The target is the SMC-Scp complex subunit ScpB from the TACK group of archaea.

Target sequence: MSSWERAKRLLEALLFASSRAVDEGTIERVCGLRGEEIGEAVREINEELAGHPFIVEALDGKYLMKLKREYEIAVSSFFESKLLSKAELRTLAVIAANEPLDISSLVAYRGGASRRHLRKLRSLGLISVSREGRRKVLRTTAKFKSMFSIESGGEIVEPGDGGSGDKT

Starting binder sequence: MSEEEKKEELKKEFQKLFSEYFRKLKKLAKNGKKSGKTKEEIEELIEILAELAKEFQEKFLNR

Computed backbone of the complex, before any changes:
């Protein structure tokens, strides 16, 4: 494999692995491609991707691999239902930092929109709601802790132990 | 090093960084009233954690 082909494959891998647009400085550092070489490599990658659902887009000196529009439309609702928005992640972080947290306190901190966030976070198995006396209380689940390798007090719970809550 | 090994190492680095910020947030949230720390510091850490979590899910959970 030529050095050009190796650099092109590395660029493709970098863009595939990145969920954000990648600037030219990073591409130069990782792939060894200079500015005009980056444009040439991207054109060749897109030609190779012509029969595939992916495309590399360039905007303002940054590059992003994404789905072509027709495939993006076809699958977007499925992926959006699994991915959390930044607002939803902020609500999750508030719960995680303050658990056990009653729902009225969450709404006071985050506003009424946080109630909609709770439905999605519960459906994904990331939080639980329990009744404790006369109030409803929010906690994060073992799935949340396993996903981010965290536990109460900042200690990491080993994945796969059924969320026993072992302290290290 | 294989590409799978590189991705797994990056994932562990993200998880480690997330855990460090999360621990800092929990400590600050627990002791904020006692130390006189401001709401702004707590919200800044929440924003950092939300940003890290979004990057993590985009890189490692969007399969």
């Amino acid at each position: 494999m030529s050095s050009w082909e190796r650099a092109k494959r590395l660029l493709e891998a970098l863009l595939f692995a990145s969920s954000r647009a990648v600037d030219e400085g990073t591409i130069e550092r990782v792939c060894g491609l200079r500015g005009e070489e980056i444009g040439e490599a991207v054109r060749e990658i897109n030609e190779e991707l012509a029969g595939h659902p992916f495309i590399v887009e360039a905007l303002d000196g940054k590059y992003l691999m994404k789905l072509k529009r027709e495939y993006e439309i076809a699958v977007s609702s499925f992926f959006e239902s699994k991915l959390l928005s930044k607002a939803e992640l902020r609500t999750l972080a508030v719960i995680a930092a303050n658990e056990p947290l009653d729902i009225s306190s969450l709404v006071a901190y985050r506003g009424g929109a946080s109630r909609r966030h709770l439905r999605k976070l519960r459906s994904l198995g990331l939080i639980s709601v329990s009744r404790e006396g006369r109030r409803k209380v929010l906690r994060t689940t073992a799935k949340f802790k396993s996903m981010f390798s965290i536990e109460s007090g900042g200690e990491i719970v080993e994945p796969g132990d059924g969320g026993s809550g072992d302290k290290t | 090093m294989s590409e799978e090994e590189k991705k797994e190492e990056l994932k562990k680095e993200f998880q480690k960084l997330f855990s460090e910020y999360f621990r800092k947030l929990k400590k600050l949230a627990k002791n904020g009233k006692k130390s006189g720390k401001t709401k702004e510091e707590i919200e800044e850490l929440i924003e950092i954690l939300a940003e890290l979590a979004k990057e993590f899910q985009e890189k490692f959970l969007n399969r």

All structures and binding outcomes here are computed predictions, and none has been measured in an assay.

Round 1 changes the binder's Gln15 to Glu and Ala53 to Gly. With these substitutions in place, predicted binding is weaker than for the parent sequence, the best design so far. Gln15, on helix 1, hydrogen-bonds to the target's Ser149 and Met147 backbone, while Ala53, on helix 2, rests against its Leu89 and Phe148. The variant has no reliable pose, and the two effects cannot be separated.

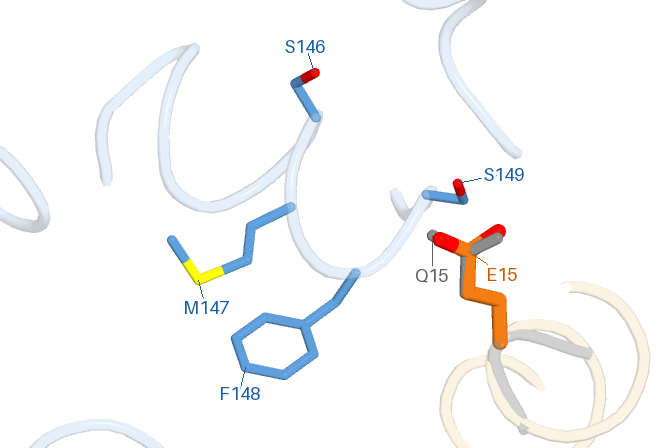
Gln15 to Glu near target Met147, Phe148 and Ser149, with the old side chain gray, the new one orange and target residues blue. The close-ups each come from a single predicted structure, whose polar contacts are dashed; the discussion ignores those that don't recur across predictions.

Round 2 changes Phe56 to Arg, Glu58 to Arg and Lys59 to Tyr. Against the target, this variant is predicted to perform worse than the parent sequence. Of these helix 2 residues, only Phe56 makes a substantial contact, with the target's Phe148. Putting a charge there may explain why the model cannot place the variant confidently.

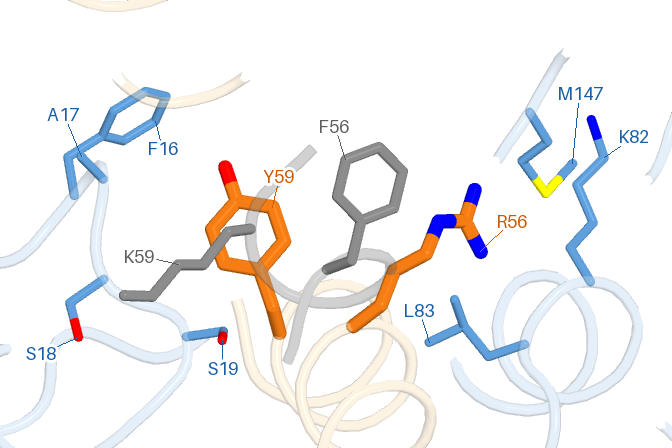
Phe56 to Arg and Lys59 to Tyr, with target Phe16, Leu83 and Met147.

In round 3, for the Glu55 to Leu variant, we'd expect weaker binding than the parent sequence's. Glu55 forms a salt bridge with the target's Arg20, which leucine cannot do. That is the likely cost, though the new pose is uncertain.

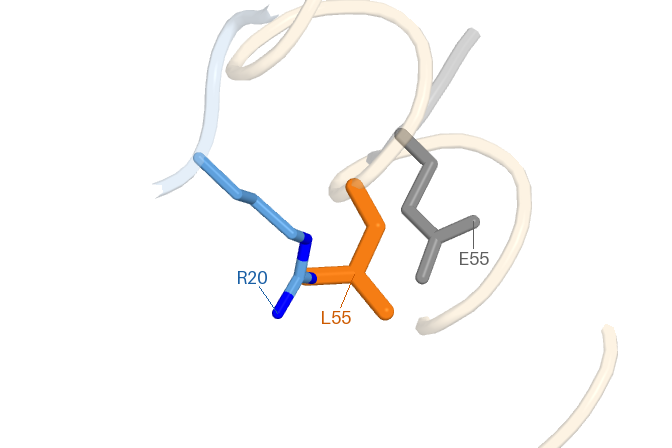
Glu55 to Leu beside target Arg20.

Round 4 alters the binder by Glu47 to Ala and Gln57 to Leu. Its predicted grip on the target loosens. Glu47 pairs with the target's Lys86 and Arg90, and Gln57 hydrogen-bonds to its Leu84 backbone. Neither replacement has a polar side chain to do that work, and no dependable pose emerges.

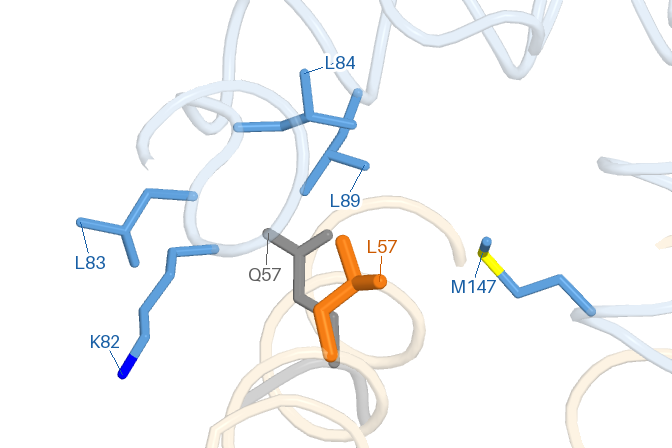
Gln57 to Leu near target Leu83 and Leu84.

Round 5 changes Phe18 to His, Ala50 to Met and Lys54 to Ala. With these in place, modelled binding is weaker than for the parent sequence. Phe18 lies against the target's Phe148 and Ile150, Ala50 against its Leu89 and Arg90, and Lys54 against its Leu89. Added polarity, crowding or lost packing could each contribute, but the pose is unresolved.

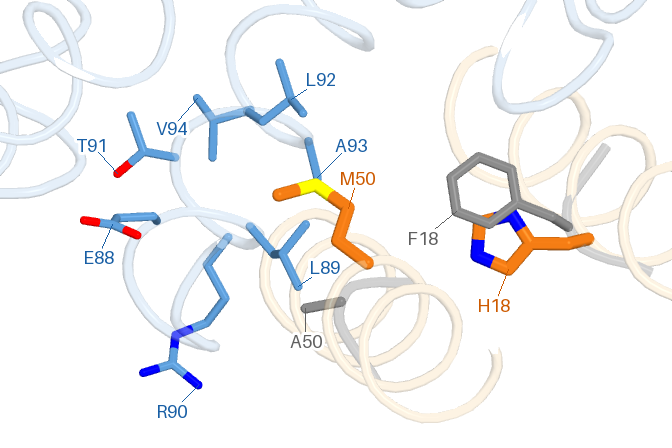
Ala50 to Met and Phe18 to His, with target Leu89, Arg90 and Ala93.

In round 6, the Glu47 to Arg variant is predicted to perform worse than the parent sequence. The substitution puts a positive charge where glutamate paired with the target's Lys86 and Arg90. Repulsion is plausible, although there is no trustworthy pose to show it.

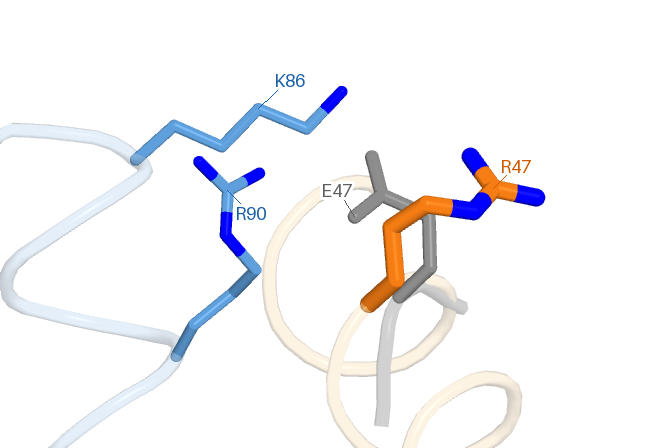
Glu47 to Arg facing target Lys86 and Arg90.

In round 7, for the Gln15 to Met variant, we'd expect weaker binding than the parent sequence's. Its placement is uncertain, but methionine cannot reproduce the hydrogen bonds to the target's Met147 and Ser149. Glutamate also lacks glutamine's side-chain donor, so both trials are consistent with a need for one here.

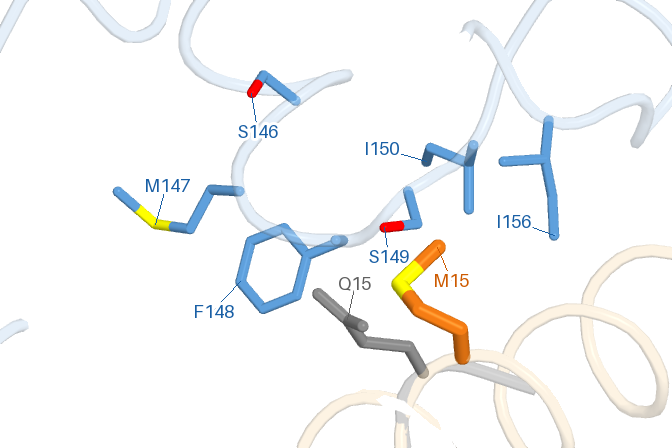
Gln15 to Met beside target Met147, Phe148 and Ser149.

Round 8 alters the binder by Phe22 to Leu. Its predicted grip tightens greatly, and this variant becomes the parent sequence. On helix 1, phenylalanine contacted the target's Ala96 and Ile150, whereas leucine sits against Ala96 and Ala97.

The pose shifts, bringing binder Leu49 onto target Ala93 and binder Ala50 onto target Lys86. Gln15 trades its hydrogen bond with the target's Ser149 for one with the Ser146 backbone, and Phe18 leaves the target's Ile150. The smaller side chain probably lets both helices seat better.

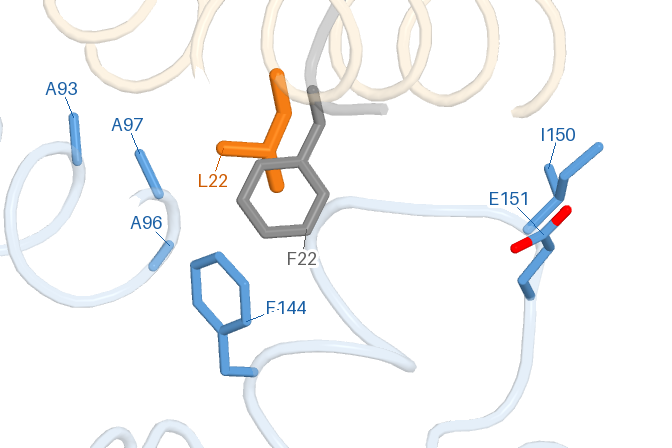
Phe22 to Leu near target Ala96, Ala97 and Ile150.

Round 9 changes Glu43 to Gln and Leu49 to Ile. With these in place, predicted binding is weaker than for the parent sequence. Position 43 has no steady contact before or after, and position 49 still meets the target's Ala93. The contacts do not explain the decline.

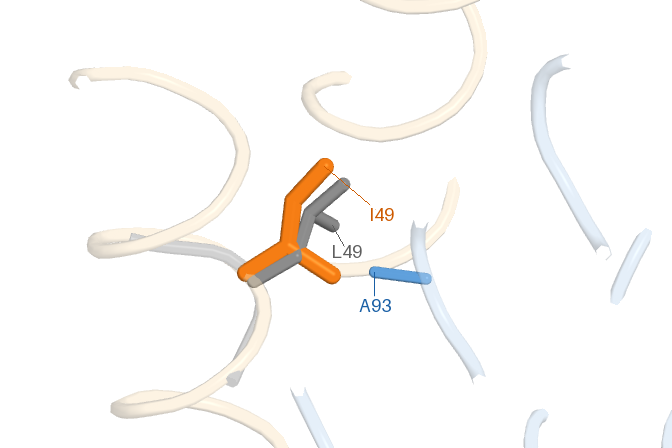
Leu49 to Ile beside target Ala93.

Round 10 changes Glu47 to Asp, Lys54 to Arg and Phe56 to Ala. This variant is predicted to perform worse than the parent sequence. The shorter Asp47 keeps the salt bridge to the target's Arg90 but loses Lys86. Arg54 only grazes the target's Leu89, where lysine lay against both Lys86 and Leu89, and Ala56 gives up the packing on its Met147 and Phe148. Any of these losses could matter.

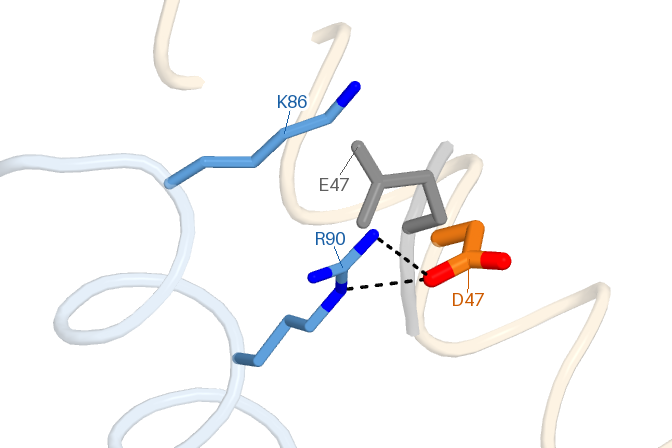
Glu47 to Asp with target Lys86 and Arg90.

In round 11, for the variant with Glu43 to Lys and Ala53 to Trp, we'd expect much weaker binding than the parent sequence's. No convincing pose is found. Tryptophan is probably too large for alanine's place against the target's Leu89 and Phe148, although the charge reversal at position 43 may also count.

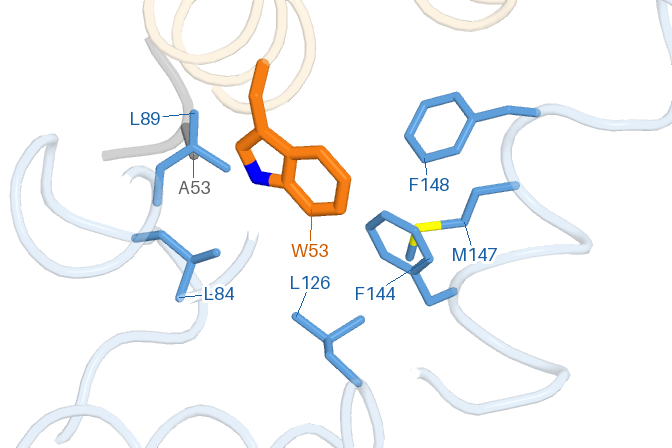
Ala53 to Trp among target Leu84, Leu89 and Phe148.

Round 12 alters the binder by Leu25 to Ile and Ile46 to Ala. Its predicted grip loosens sharply, leaving the pose undetermined. Leu25 touches the target's Ala97, and Ile46 covers its Arg90 and Val94. Alanine removes much of that cover, and isoleucine, branched close to the backbone, may fit differently from leucine.

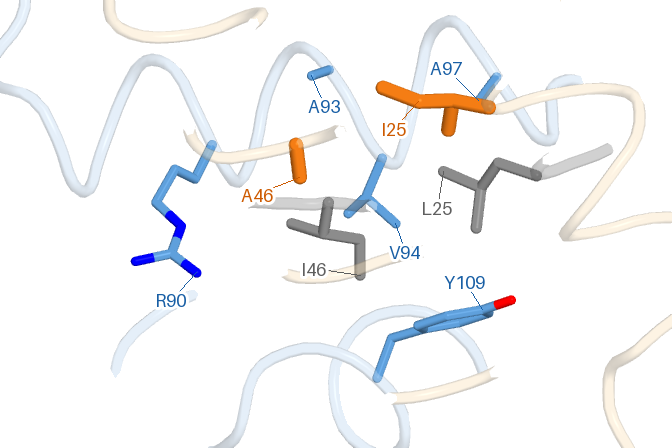
Ile46 to Ala and Leu25 to Ile, with target Arg90, Val94 and Ala97.

Round 13 changes Ala53 to Gly and Lys54 to Tyr. With these in place, predicted binding is stronger than for the parent sequence, and both are carried forward. Gly53 only brushes the target's Leu89 and Phe148, while Tyr54 keeps lysine's contacts with Lys86 and Leu89. The binder's Glu47 and Ala50 both lose touch with Lys86.

Tyrosine may help by offering a broad ring with no positive charge beside the target's lysine, but neither substitution is tested alone. Gly53 also appeared in round 1, which shows that a weaker combination need not rule out each of its parts.

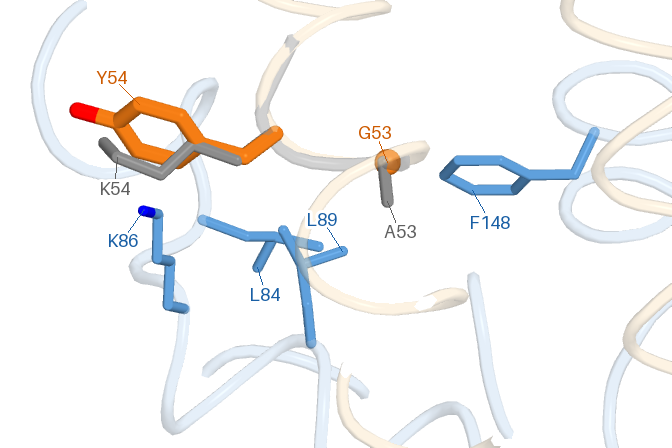
Lys54 to Tyr and Ala53 to Gly, with target Lys86, Leu89 and Phe148.

Round 14 changes Phe18 to Tyr and Ala50 to Ile. This variant is predicted to perform far worse than the parent sequence. Tyr18 keeps the target's Phe148 but loses Phe144, and position 50 moves from its Leu89 and Arg90 to Ala93. In the shifted pose, Ile46 leaves target Val94, and Glu43 loses a salt bridge that the parent makes with target Arg110. As in round 5, a more polar ring at 18 accompanies more bulk at 50, so either may be responsible.

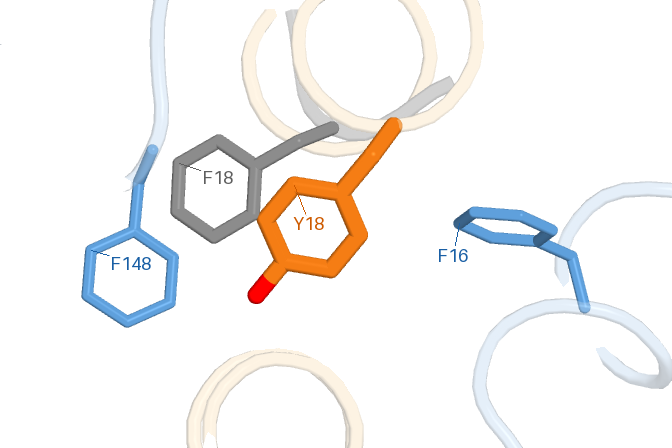
Phe18 to Tyr with target Phe16 and Phe148.

In round 15, for the variant with Lys12 to Arg, Glu51 to Gln and Asn62 to His, we'd expect binding on par with the parent sequence's, so the parent is kept. Gln51 replaces a salt bridge to the target's Lys86 with a hydrogen bond, suggesting that a neutral polar partner can serve. The other two positions make only fleeting contacts at most.

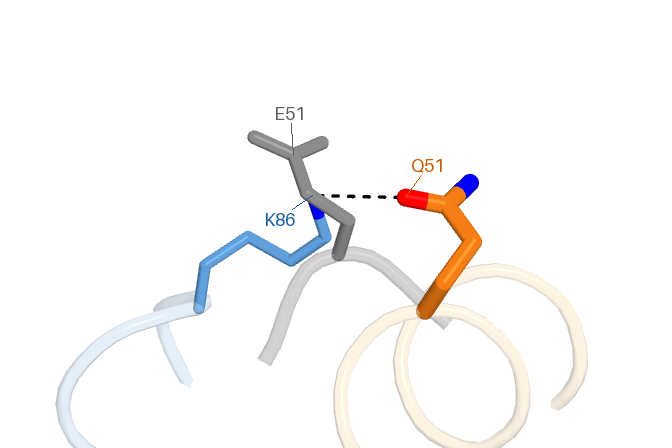
Glu51 to Gln beside target Lys86.

Round 16 alters helix 1 by Ser19 to Gln, Leu25 to Phe and Ala29 to Met. The binder's predicted grip tightens, giving a new parent sequence. Serine scarcely reached the target, but Gln19 hydrogen-bonds to the backbone of its Phe148 and Ser149. Phe25 adds the target's Val94 to the existing Ala97 contact, and Met29 settles against its Asn98.

As the pose shifts, Gln15 regains its hydrogen bond to target Ser149, while some packing by the binder's Gln15, Lys16 and Leu22 is lost. All three larger side chains seem to fill gaps, and none can be credited alone.

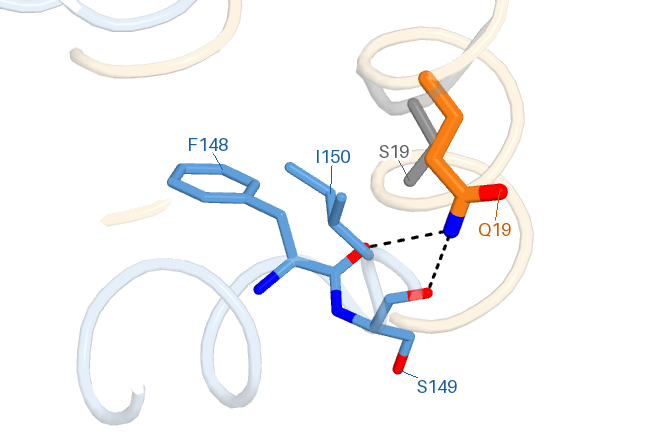
Ser19 to Gln beside target Phe148, Ser149 and Ile150.

Round 17 changes Gln19 to Lys and Glu51 to Asp. With these in place, modelled binding is about the same as for the parent sequence, which stays. In a shifted pose, Lys19 loses the hydrogen bond to the target's Phe148, keeps the one to Ser149 and gains packing on Ser149 and Ile150. Asp51 still pairs with the target's Lys86. These exchanges appear to balance.

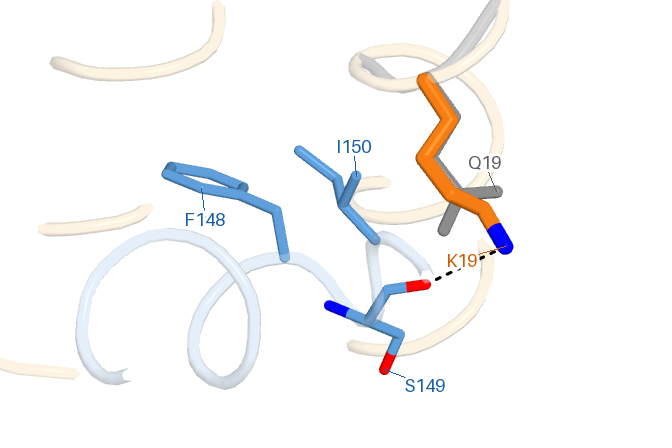
Gln19 to Lys with target Phe148, Ser149 and Ile150.

Round 18 changes Ile42 to His, Glu47 to Tyr and Glu51 to Tyr. This variant is predicted to perform far worse than the parent sequence and has no secure pose. Ile42 only skims the target's Tyr109, so the likelier cause is losing the glutamates' salt bridges to its Arg90 and Lys86.

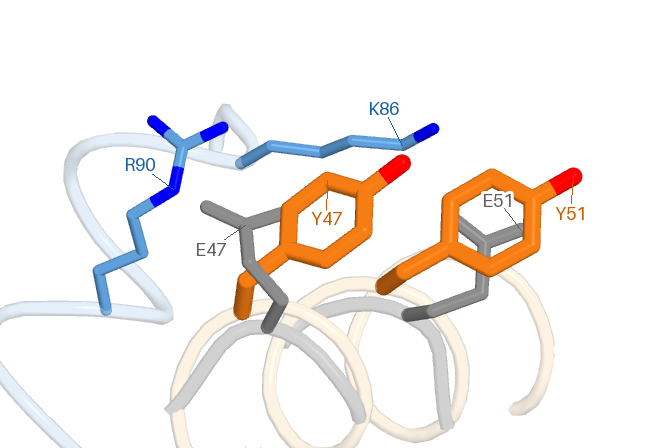
Glu47 to Tyr and Glu51 to Tyr, facing target Lys86 and Arg90.

In round 19, for the variant with Met29 to Leu, Leu49 to Phe and Glu51 to Ile, we'd expect much weaker binding than the parent sequence's. Isoleucine offers no polar partner to the target's Lys86, phenylalanine may crowd its Ala93, and leucine may fall short of its Asn98. Without a reliable pose, these remain possibilities.

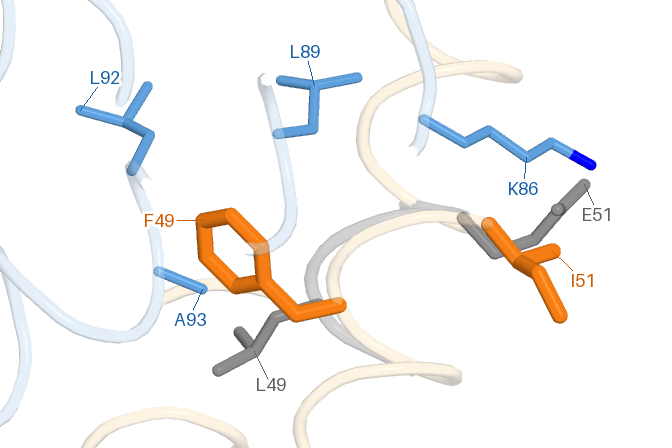
Leu49 to Phe and Glu51 to Ile, with target Lys86, Leu89 and Ala93.

The best design overall comes from round 16 and carries Ser19 to Gln, Phe22 to Leu, Leu25 to Phe, Ala29 to Met, Ala53 to Gly and Lys54 to Tyr. It is predicted to bind far better than the starting design, with a confidently modelled interface.

Final binder sequence: MSEEEKKEELKKEFQKLFQEYLRKFKKLMKNGKKSGKTKEEIEELIEILAELGYEFQEKFLNR

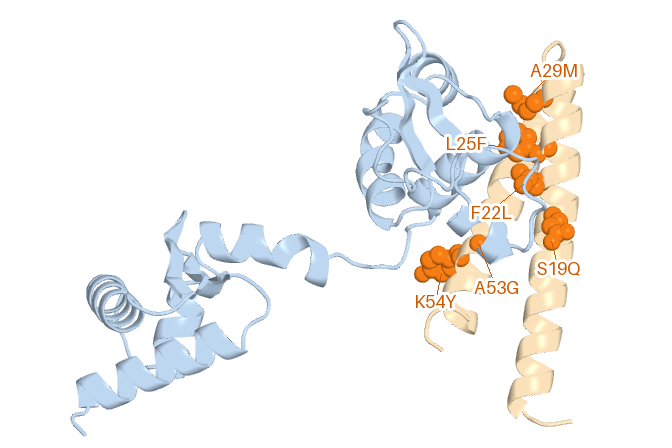
The final complex, with the target pale blue, the binder pale orange and side chains that differ from the start as orange spheres.

On binder helix 1, the predictions favor hydrogen-bond donors at 15 and 19 for the target's Met147 to Ser149, and Phe18 against its Phe144, Phe148 and Ile150. Leucine at 22, facing target Ala96 and Ala97, is the clearest single gain. Phe25 and Met29 extend the packing to target Val94 and Asn98.

On helix 2, they favor glutamates at 43 and 47 for the target's Arg110 and Arg90, and an acid or amide at 51 for its Lys86. Ile46, Leu49 and Tyr54 cover the target's helix from Lys86 to Val94, with small residues at 50 and 53 between them. Phe56 covers target Met147 and Phe148, and Gln57 bonds to the target's Leu84 backbone.

The predictions argue against a positive charge at 47 or the loss of the amide at 15. With less certainty, since these substitutions come in groups, they also disfavor bulk at 50 or 53, more polar rings at 18, hydrophobic residues at 51, and trimming Ile46 or Phe56.